# Mutational Analysis of a Minibinder Against Leucine-Rich Repeat-Containing Protein 51

The target was leucine-rich repeat-containing protein 51 from Macaca mulatta, possibly a single domain of it, and the binder was an 86-residue minibinder.

Target sequence: MNKRDYMNTSVQEPPLDYSFRSIHVIQDLVNEEPRTGLRPLKRSKSGKSLTQSLWLNNNVLNDLRDFNQVASQLLEHPENLAWIDLSFNDLTSIDPVLTTFFNLSVLYLHGNSIQHLGEVNKLAVLPRLRSLTLHGNPMEEEKGYRQYVLCTLPHITTFDFSGVTKADRTTAEVWKRMNIKPKKARIKQNTL

Starting design: MSRAEELKKRIKKKLEEILENDKELTRFERFAIKMAIGFIDDAYEFLGPDFQPGDLIQVLDAVREYVSNGSPRLVKILEELMEEIR

Folding the sequences together gives this model.
């Protein structure tokens, strides 16, 4: 059974699309008009969107402070937010605010300036994260990029728009044993 | 099979054929096509039975804007694909 059959009878709304708006400050979303797609956006009685998908790609965001507050102003059910596209912005880290969206299933972060592979550890608490992108960030240049992400996020099924195979998982586990000491042992050895 | 699902299948097939058959794709162009296919798949899977032809246009247009400064050729291909949907 594919995911389409699993989604039940609830109507999924099109994304709330703020892409390509030159937005620098996340709080300004409340004053911006979303892009108009071919399907009308349905809104609740309070005027908030009913979507579970928020596209913020191709802006100039470098800070997600208060994102959960902004999401609550835009979305009737911010707790149901399941797809966030933050690709092609100026983010330098993975903000822990993203982990407050417990139903997050798809997260695009490709084409940002995220510096360190260890930032991926922050996403490990997301129980439903299935599809993640990080391509085109400085962290991609670290040795074992794909293997580290797959070890850290053992439940994702798609990474950088490529399906995660059983062989990929096996390769990542072998790589981890050869290259990464357990965190407690590494801290003791390296005074980290 | 819905009209949107038929269009999605046809569009993906054309993108896959370019990826497979075009020997002159740059590294940037190759990634952009892979991204287009993956983005279409994620949108289709996420929206499920509510996926519409307009959503496919929206996805393709986002990819077109991504490649706009790096590949005039892919811009034309994506615009042609969007016209097939309209």
């Amino acid at each position: 059974m594919n995911k389409r059959d699993y989604m039940n009878t609830s109507v999924q709304e099109p994304p709330l699309d703020y892409s390509f708006r030159s937005i620098h400050v996340i709080q300004d979303l409340v004053n911006e008009e979303p892009r108009t797609g071919l399907r009308p956006l349905k809104r609740s009685k309070s005027g908030k969107s009913l979507t579970q998908s928020l596209w913020l790609n191709n802006n100039v965001l470098n800070d997600l402070r208060d994102f959960n507050q902004v999401a609550s102003q835009l979305l009737e059910h911010p707790e149901n937010l399941a797809w966030i596209d933050l690709s092609f912005n100026d983010l330098t880290s993975i903000d822990p605010v993203l982990t407050t969206f417990f139903n997050l299933s798809v997260l695009y972060l490709h084409g940002n300036s995220i510096q360190h592979l260890g930032e991926v550890n922050k996403l490990a608490v997301l129980p439903r994260l299935r599809s993640l992108t990080l391509h085109g960030n400085p962290m991609e240049e670290e040795k074992g990029y794909r293997q580290y992400v797959l070890c850290t996020l053992p439940h994702i099924t798609t990474f950088d728009f490529s399906g995660v195979t059983k062989a990929d998982r096996t390769t990542a586990e072998v790589w981890k044993r050869m290259n990464i000491k357990p965190k407690k042992a590494r801290i003791k050895q390296n005074t980290l | 099979m819905s009209r949107a699902e038929e269009l999605k299948k046809r569009i993906k097939k054309k993108l896959e054929e370019i990826l497979e058959n075009d020997k002159e794709l740059t590294r940037f162009e190759r990634f952009a096509i892979k991204m287009a296919i993956g983005f279409i798949d994620d949108a289709y899977e996420f929206l499920g039975p509510d996926f519409q032809p307009g959503d496919l246009i929206q996805v393709l247009d986002a990819v077109r804007e991504y490649v706009s400064n790096g590949s005039p050729r892919l811009v034309k291909i994506l615009e042609e694909l969007m016209e097939e949907i309209r």

The site combined strand residues of the target (S53, W55, W83, D85, V106, Y108 and S131) with surrounding loops. Its character was mixed. W55, W83, Y108, F88 and F161 offered aromatic surface, R35, R39 and R130 carried positive charge, and D17, S19 and N57 offered polar groups. The starting design met this surface with its second and third helices and the loop between them. On helix 2, the binder's F31, M35 and F39 lay against aromatic residues of the target, while D42 reached Y108, S131 and R130. On helix 3, D55 and E65 formed salt bridges with the target's R39 and R35.

Each mutant was compared with the template, meaning the best design up to that point. The structures and the binding effects described here were all computed, and however plausible, none was measured.

## 1. Mutant D55T

The first mutation replaced the aspartate at position 55, on helix 3 of the binder, with threonine. The mutant was expected to be a far weaker binder, and the starting design remained the template. D55 had formed a salt bridge with the target's R39, whereas T55 made no lasting contact with the target. The loss of a negative charge facing an arginine probably contributed. However, the whole pose also shifted, and the binder's L47 and D50 both lost their contacts with the target's Q12, so the effect could not be assigned to the salt bridge alone.

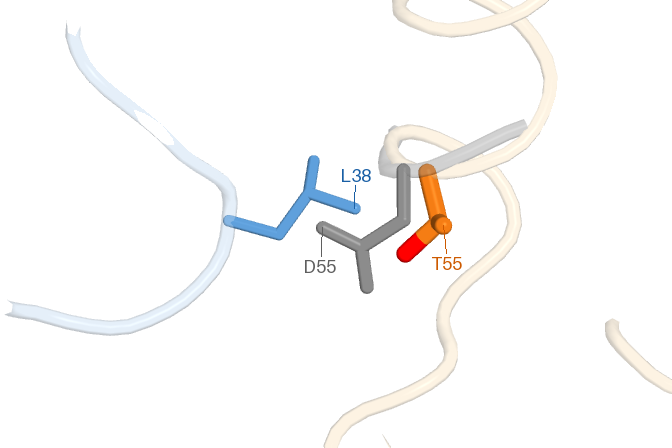
Close-up of D55T with the old binder laid onto the new pose, showing the old side chain in gray, the new one in orange and the target's L38 in blue. Dashes in these pictures mark polar contacts in a single prediction; the discussion ignores those that don't recur across predictions.

## 2. Mutant M35E

The next mutation placed glutamate at position 35 on helix 2, where the template had methionine. Predicted affinity fell, and the mutation was not kept. M35 had rested against the target's H110 and F161. E35 stayed near F161 and gained a hydrogen bond to H110, yet this did not compensate in the prediction. A likely reason is that a charged side chain suits the aromatic face of F161 less well than a hydrophobic one.

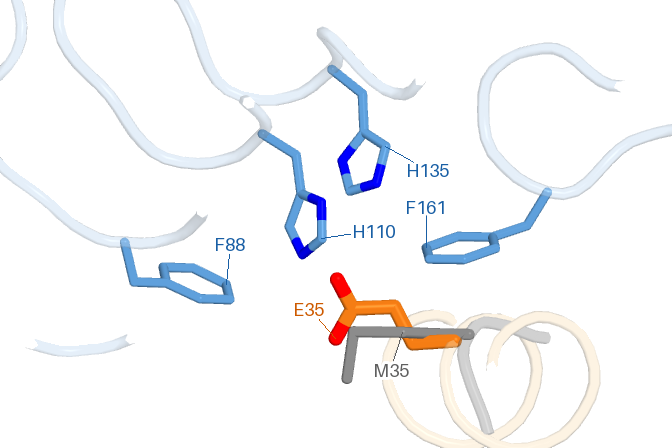
Close-up of M35E with the target's F88, H110, H135 and F161.

## 3. Mutant Q52R

In the loop between helices 2 and 3, glutamine 52 was changed to arginine. The mutation was predicted to be tolerated, with binding about the same, and the template was left unchanged. Both Q52 and R52 lay against the target's R39, but the new side chain brought a second positive charge close to it. Elsewhere, the binder's Q58 lost a hydrogen bond to the target's D17, while E45 gained contact with R130. The repulsion expected between two arginines may have been offset by such changes, though the contacts did not settle the point.

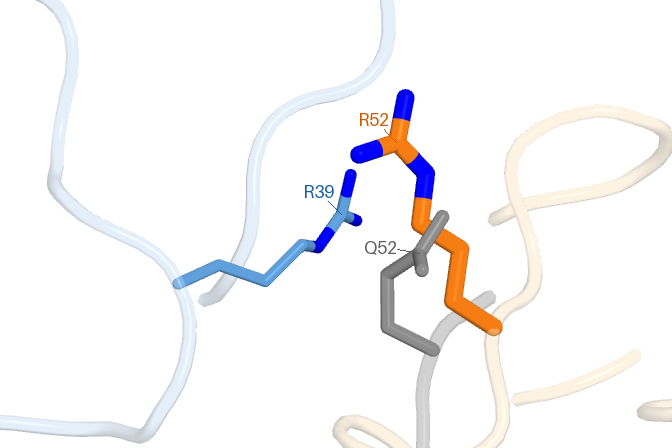
Close-up of Q52R with the target's R39.

## 4. Mutant F39M

Position 39, near the middle of helix 2, was changed from phenylalanine to methionine. The mutant outperformed the template in silico and became the new template. F39 had contacted the target's W55, W83 and Y108. M39 kept W55 and Y108, gave up W83 and reached F161 instead. Methionine is hydrophobic but more flexible than phenylalanine, which may have let it fit better among these aromatic residues. The gain came despite the loss of the hydrogen bond between the binder's Q58 and the target's D17.

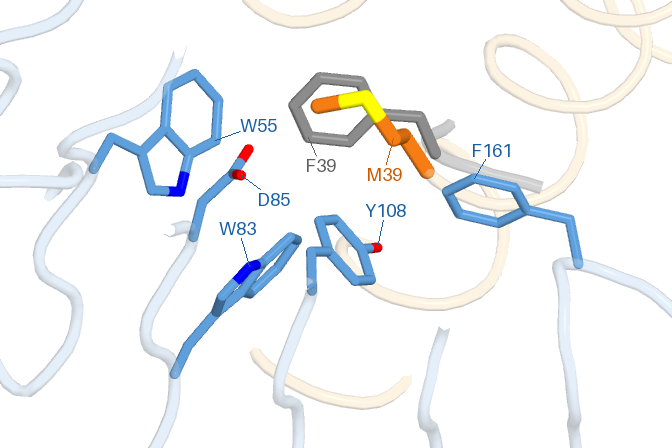
Close-up of F39M with the target's W55, W83, D85, Y108 and F161.

## 5. Mutant D42F

One turn further along helix 2, aspartate 42 was replaced by phenylalanine. This mutation was expected to hurt binding, and it was not carried forward. In the template, D42 formed hydrogen bonds to the target's Y108 and S131 and also lay against W83 and V106. F42 still touched W83, V106 and S131, but it could not replace the hydrogen bonds. The result suggests that the polar partners at this point mattered more than added aromatic surface.

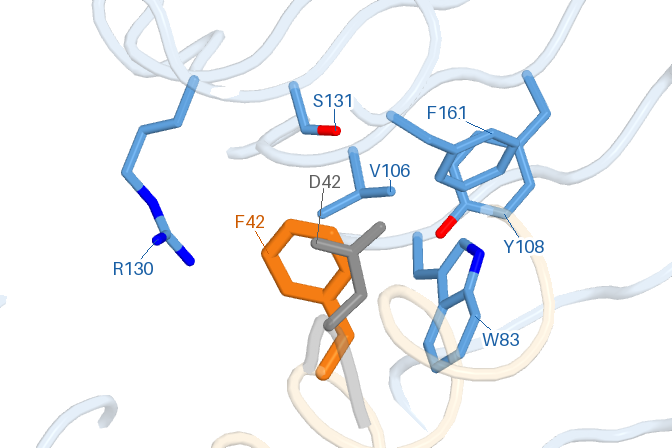
Close-up of D42F with the target's W83, V106, Y108, R130, S131 and F161.

## 6. Mutant F31M

The mutation at position 31, towards the start of helix 2, exchanged phenylalanine for methionine. The mutant underperformed the template in silico and was set aside. F31 had sat among the target's H110, H135 and F161, and M31 held none of these contacts. An aromatic side chain probably suited this cluster of aromatic rings better, even though the same exchange had been favorable at position 39.

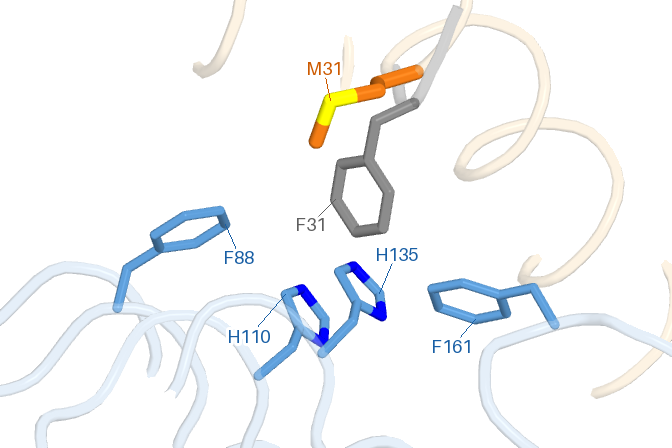
Close-up of F31M with the target's F88, H110, H135 and F161.

## 7. Mutant D50G

Aspartate 50, in the loop after helix 2, was reduced to glycine. Predicted affinity hardly moved, and the template stayed as it was. D50 had contacted the target's S10 and formed a hydrogen bond to the backbone of V11. G50 lost both and came only marginally near R39, while the binder's Q52 gained contact with R39. The contacts of D50 therefore appeared to contribute little to the predicted binding.

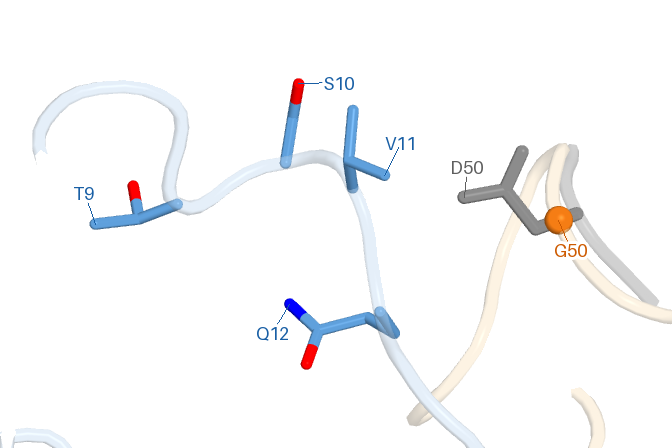
Close-up of D50G with the target's T9, S10, V11 and Q12.

## 8. Mutant M39F + Q58V

This double mutant returned position 39 to phenylalanine and changed glutamine 58, on helix 3, to valine. It was expected to be a far weaker binder, and neither mutation was retained. F39 regained the target's W83 but lost F161, while V58 kept W55 and lost P15. The direction agreed with the earlier preference for methionine at position 39. Because the mutations were made together, the share owed to Q58V remained unknown.

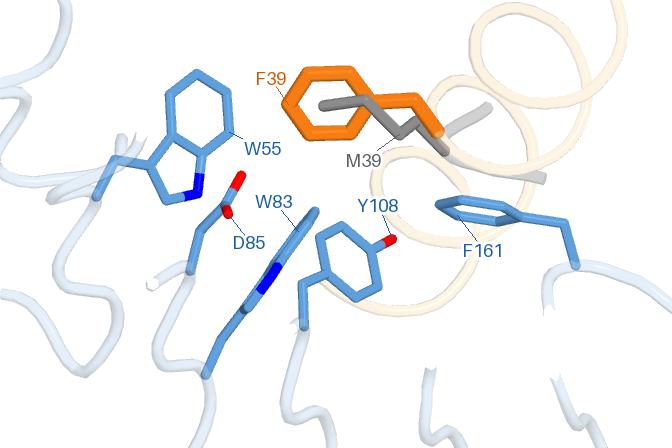
Close-up of M39F with the target's W55, W83, D85, Y108 and F161.

## 9. Mutant R27N

At the start of helix 2, arginine 27 was changed to asparagine. The substitution was predicted to be tolerated, leaving binding about level, and it was not adopted. R27 had only grazed the target's H135, and N27 made no lasting contact at all. With so little interaction to lose, a small effect was unsurprising.

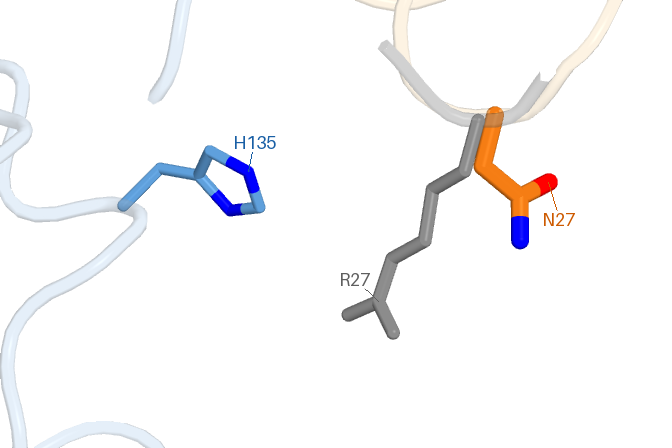
Close-up of R27N with the target's H135.

## 10. Mutant G38F

Glycine 38, on helix 2 beside position 39, was replaced by phenylalanine. The mutation was predicted to be damaging, and the template was kept. G38 had come only lightly against the target's Y108 and F161, whereas F38 made fuller contact with T158, F161 and S162. The new contacts thus did not explain the decline. One possible cause is the bulk of the side chain, introduced where the template had none.

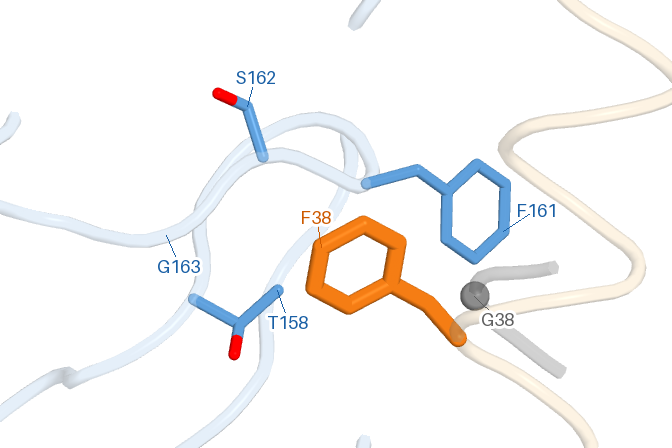
Close-up of G38F with the target's T158, F161, S162 and G163.

## 11. Mutant Q58R

Position 58 on helix 3 was mutated again, this time from glutamine to arginine. Predicted affinity fell, and glutamine was retained. Both side chains contacted the target's P15 and W55, and the binder's E45 even gained contact with R130, so the listed contacts did not account for the loss. The charge of arginine may have been less suited than a neutral side chain to this largely nonpolar spot.

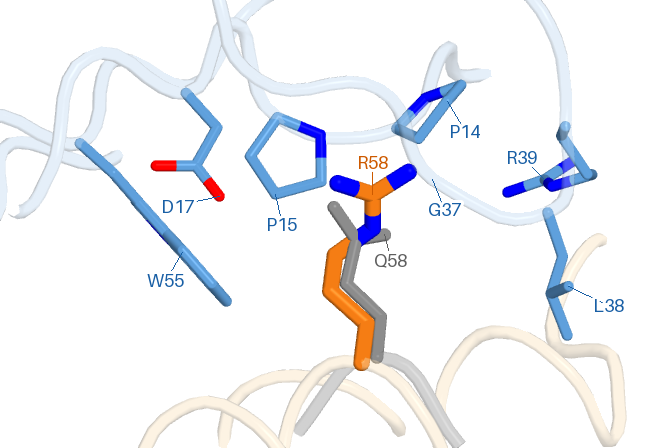
Close-up of Q58R with the target's P14, P15, D17, G37, L38, R39 and W55.

## 12. Mutant A62S

Alanine 62, on the face of helix 3 turned towards the target's W55, was changed to serine. The mutation was expected to help, and the mutant became the new template. A62 had only skimmed W55, while S62 made similarly light contact with F20, W55 and N57. The small polar side chain may have suited the neighborhood of N57, although such weak contacts offered only a partial explanation. The binder's F31 also exchanged F161 for F88.

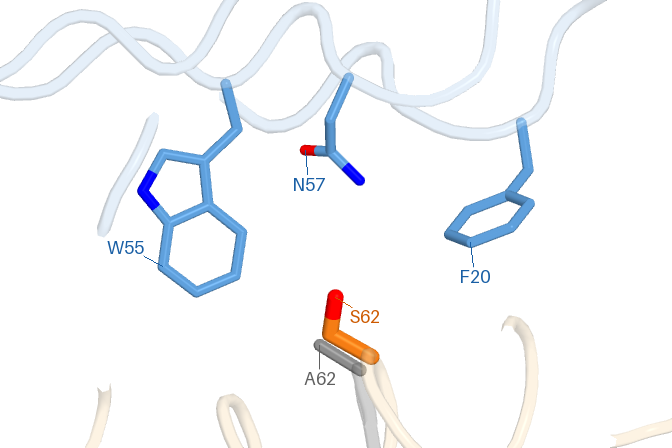
Close-up of A62S with the target's F20, W55 and N57.

## 13. Mutant L47H + S62N

Two mutations were combined here: leucine 47, at the end of helix 2, became histidine, and serine 62 became asparagine. The double mutant was expected to be a stronger binder than the template and replaced it. N62 formed hydrogen bonds to the target's S19 and N57 and lay against W55. H47 only brushed Q12, E13 and R39, where L47 had contacted Q12 more fully. The binder's Q58 also regained its hydrogen bond to D17. The new polar contacts of N62 offered a plausible reason, but the two mutations were not tested apart.

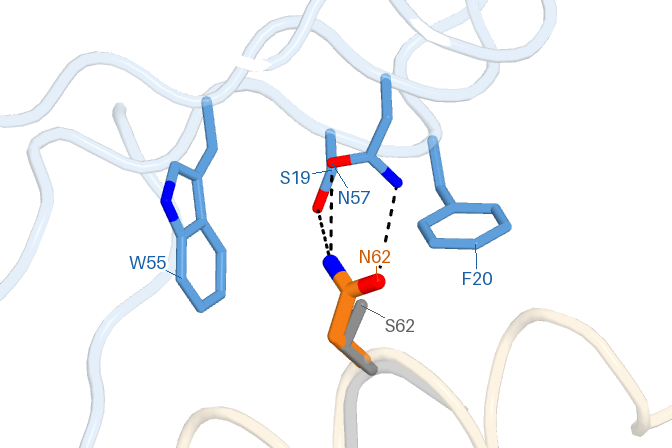
Close-up of S62N with the target's S19, F20, W55 and N57.

## 14. Mutant F46L + E65R

The next pair changed phenylalanine 46 on helix 2 to leucine and glutamate 65 on helix 3 to arginine. Together they left predicted affinity about where it was, and the template was retained. L46 kept the target's W83 but lost Q52, S53 and A82. R65 still lay against F20 and R35, but it replaced a salt bridge to R35 with a pairing of two positive charges. The contacts suggested a cost that the prediction did not show, and the pair left the separate effects unresolved.

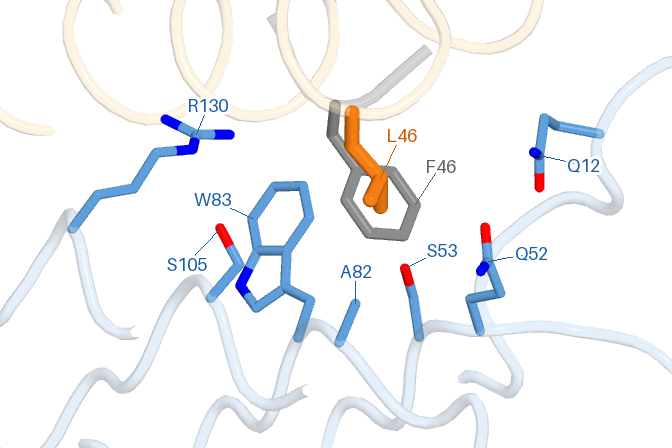
Close-up of F46L with the target's Q12, Q52, S53, A82, W83, S105 and R130.

## 15. Mutant K34Y + E65L

Lysine 34 on helix 2 was changed to tyrosine, together with glutamate 65 to leucine. The double mutant performed on a par with the template in silico and was not carried forward. Y34 gained contact with the target's F161, which K34 had only skirted. L65 gave up the salt bridge with R35 but remained against F20 and R35. A gain at one position may have balanced a loss at the other, or both effects may have been small.

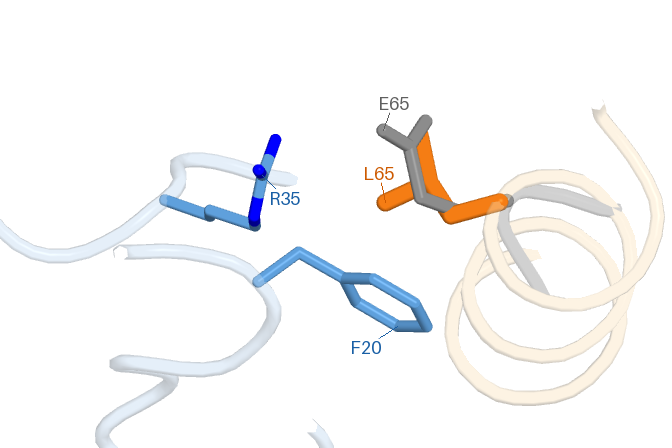
Close-up of E65L with the target's F20 and R35.

## 16. Mutant Y66F

Near the end of the helix 3 interface, tyrosine 66 was changed to phenylalanine, a difference of one hydroxyl group. The mutation was predicted to be neutral, and tyrosine was kept. Both side chains contacted the target's F88, and F66 also reached F20. The aromatic ring, present in both, probably supplied most of what this position offered.

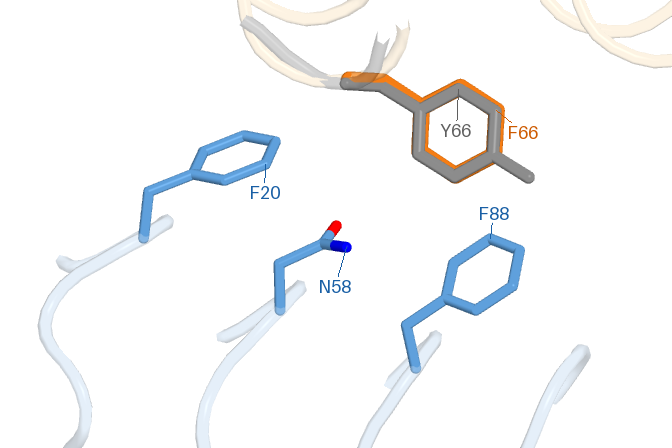
Close-up of Y66F with the target's F20, N58 and F88.

## 17. Mutant Q58L

At position 58, glutamine was now replaced by leucine. Predicted affinity neither rose nor fell appreciably, so the template did not change. L58 kept contact with the target's P15 but lost W55 and the hydrogen bond to D17. A neutral, hydrophobic side chain may have made up for the missing polar contact at this partly nonpolar spot.

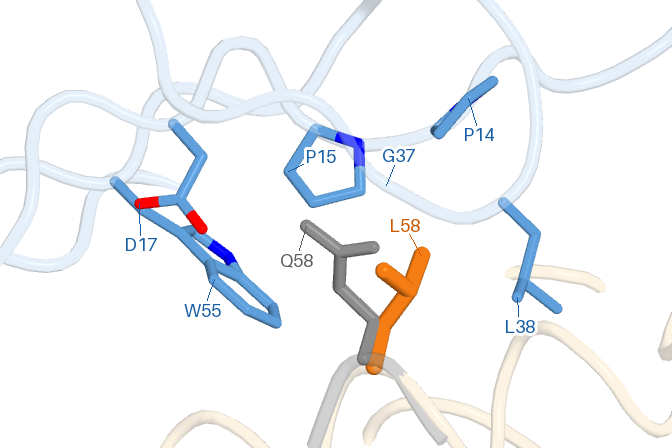
Close-up of Q58L with the target's P14, P15, D17, G37, L38 and W55.

## 18. Mutant M39Y + E65F

The last double mutant placed tyrosine at position 39 and phenylalanine at position 65. It was expected to be a weaker binder, and neither mutation was adopted. Y39 gained a hydrogen bond to the target's D85 and kept Y108, but it lost W55 and F161. F65 stayed against F20 and R35 without the salt bridge. The lost hydrophobic contacts of M39 may have outweighed the new hydrogen bond, though the pair did not isolate either mutation.

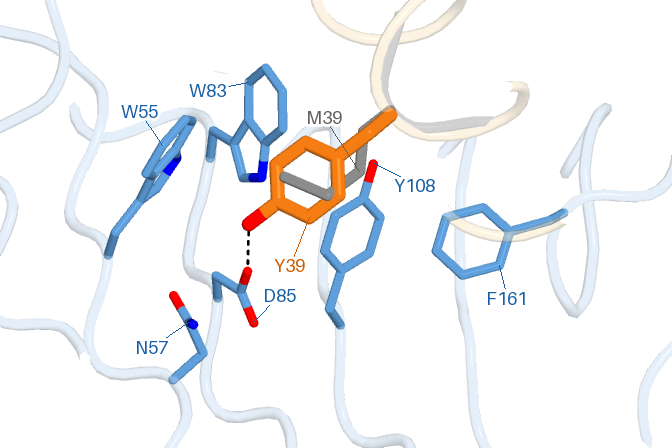
Close-up of M39Y with the target's W55, N57, W83, D85, Y108 and F161.

## The final design

The best design was therefore the L47H + S62N mutant, which differed from the starting design by F39M, L47H and A62N. It was predicted to bind far more strongly than the starting design, and its interface was modelled with confidence.

Final design: MSRAEELKKRIKKKLEEILENDKELTRFERFAIKMAIGMIDDAYEFHGPDFQPGDLIQVLDNVREYVSNGSPRLVKILEELMEEIR

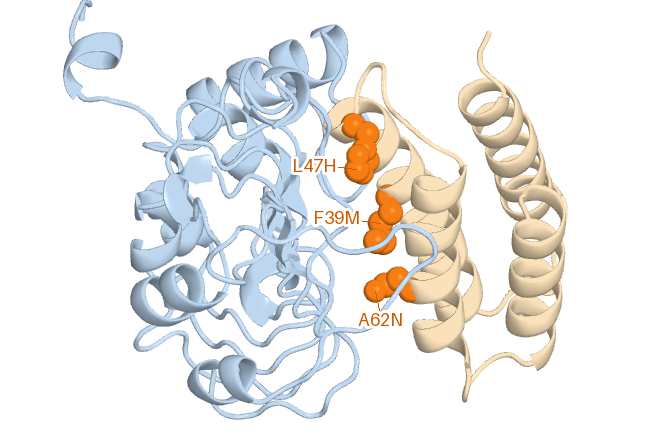
The whole final complex, with the target in pale blue, the binder in pale orange and the side chains that differ from the start shown as orange spheres.

## What this target wants from a binder

The predictions favored a hydrophobic stripe on helix 2 facing the target's aromatic residues. Within it, position 31 called for phenylalanine rather than methionine, position 35 for methionine rather than glutamate, and position 39 for methionine. Phenylalanine at 39 was weaker in the single comparison, and tyrosine did poorly in a pair. Next to this stripe, an aspartate at 42 was preferred for its polar partners Y108 and S131, and the glycine at 38 was better left without a bulky side chain.

On helix 3, an acidic residue at 55, opposite R39, appeared important, although the shifted pose blurred the evidence. Position 62 favored a small polar residue: serine improved on alanine, and asparagine did well alongside L47H. Position 58 accepted glutamine or leucine but not arginine, while valine was tested only in a poor pair. An aromatic ring at 66 sufficed with or without its hydroxyl.

Positions 27, 50 and 52 tolerated the changes tried. Positions 46 and 65 remained less certain, because they were varied only in pairs. Overall, the predictions advised against placing charge beside F161 or P15 and W55, and against giving up the acidic residues at 42 and 55 for extra surface contact.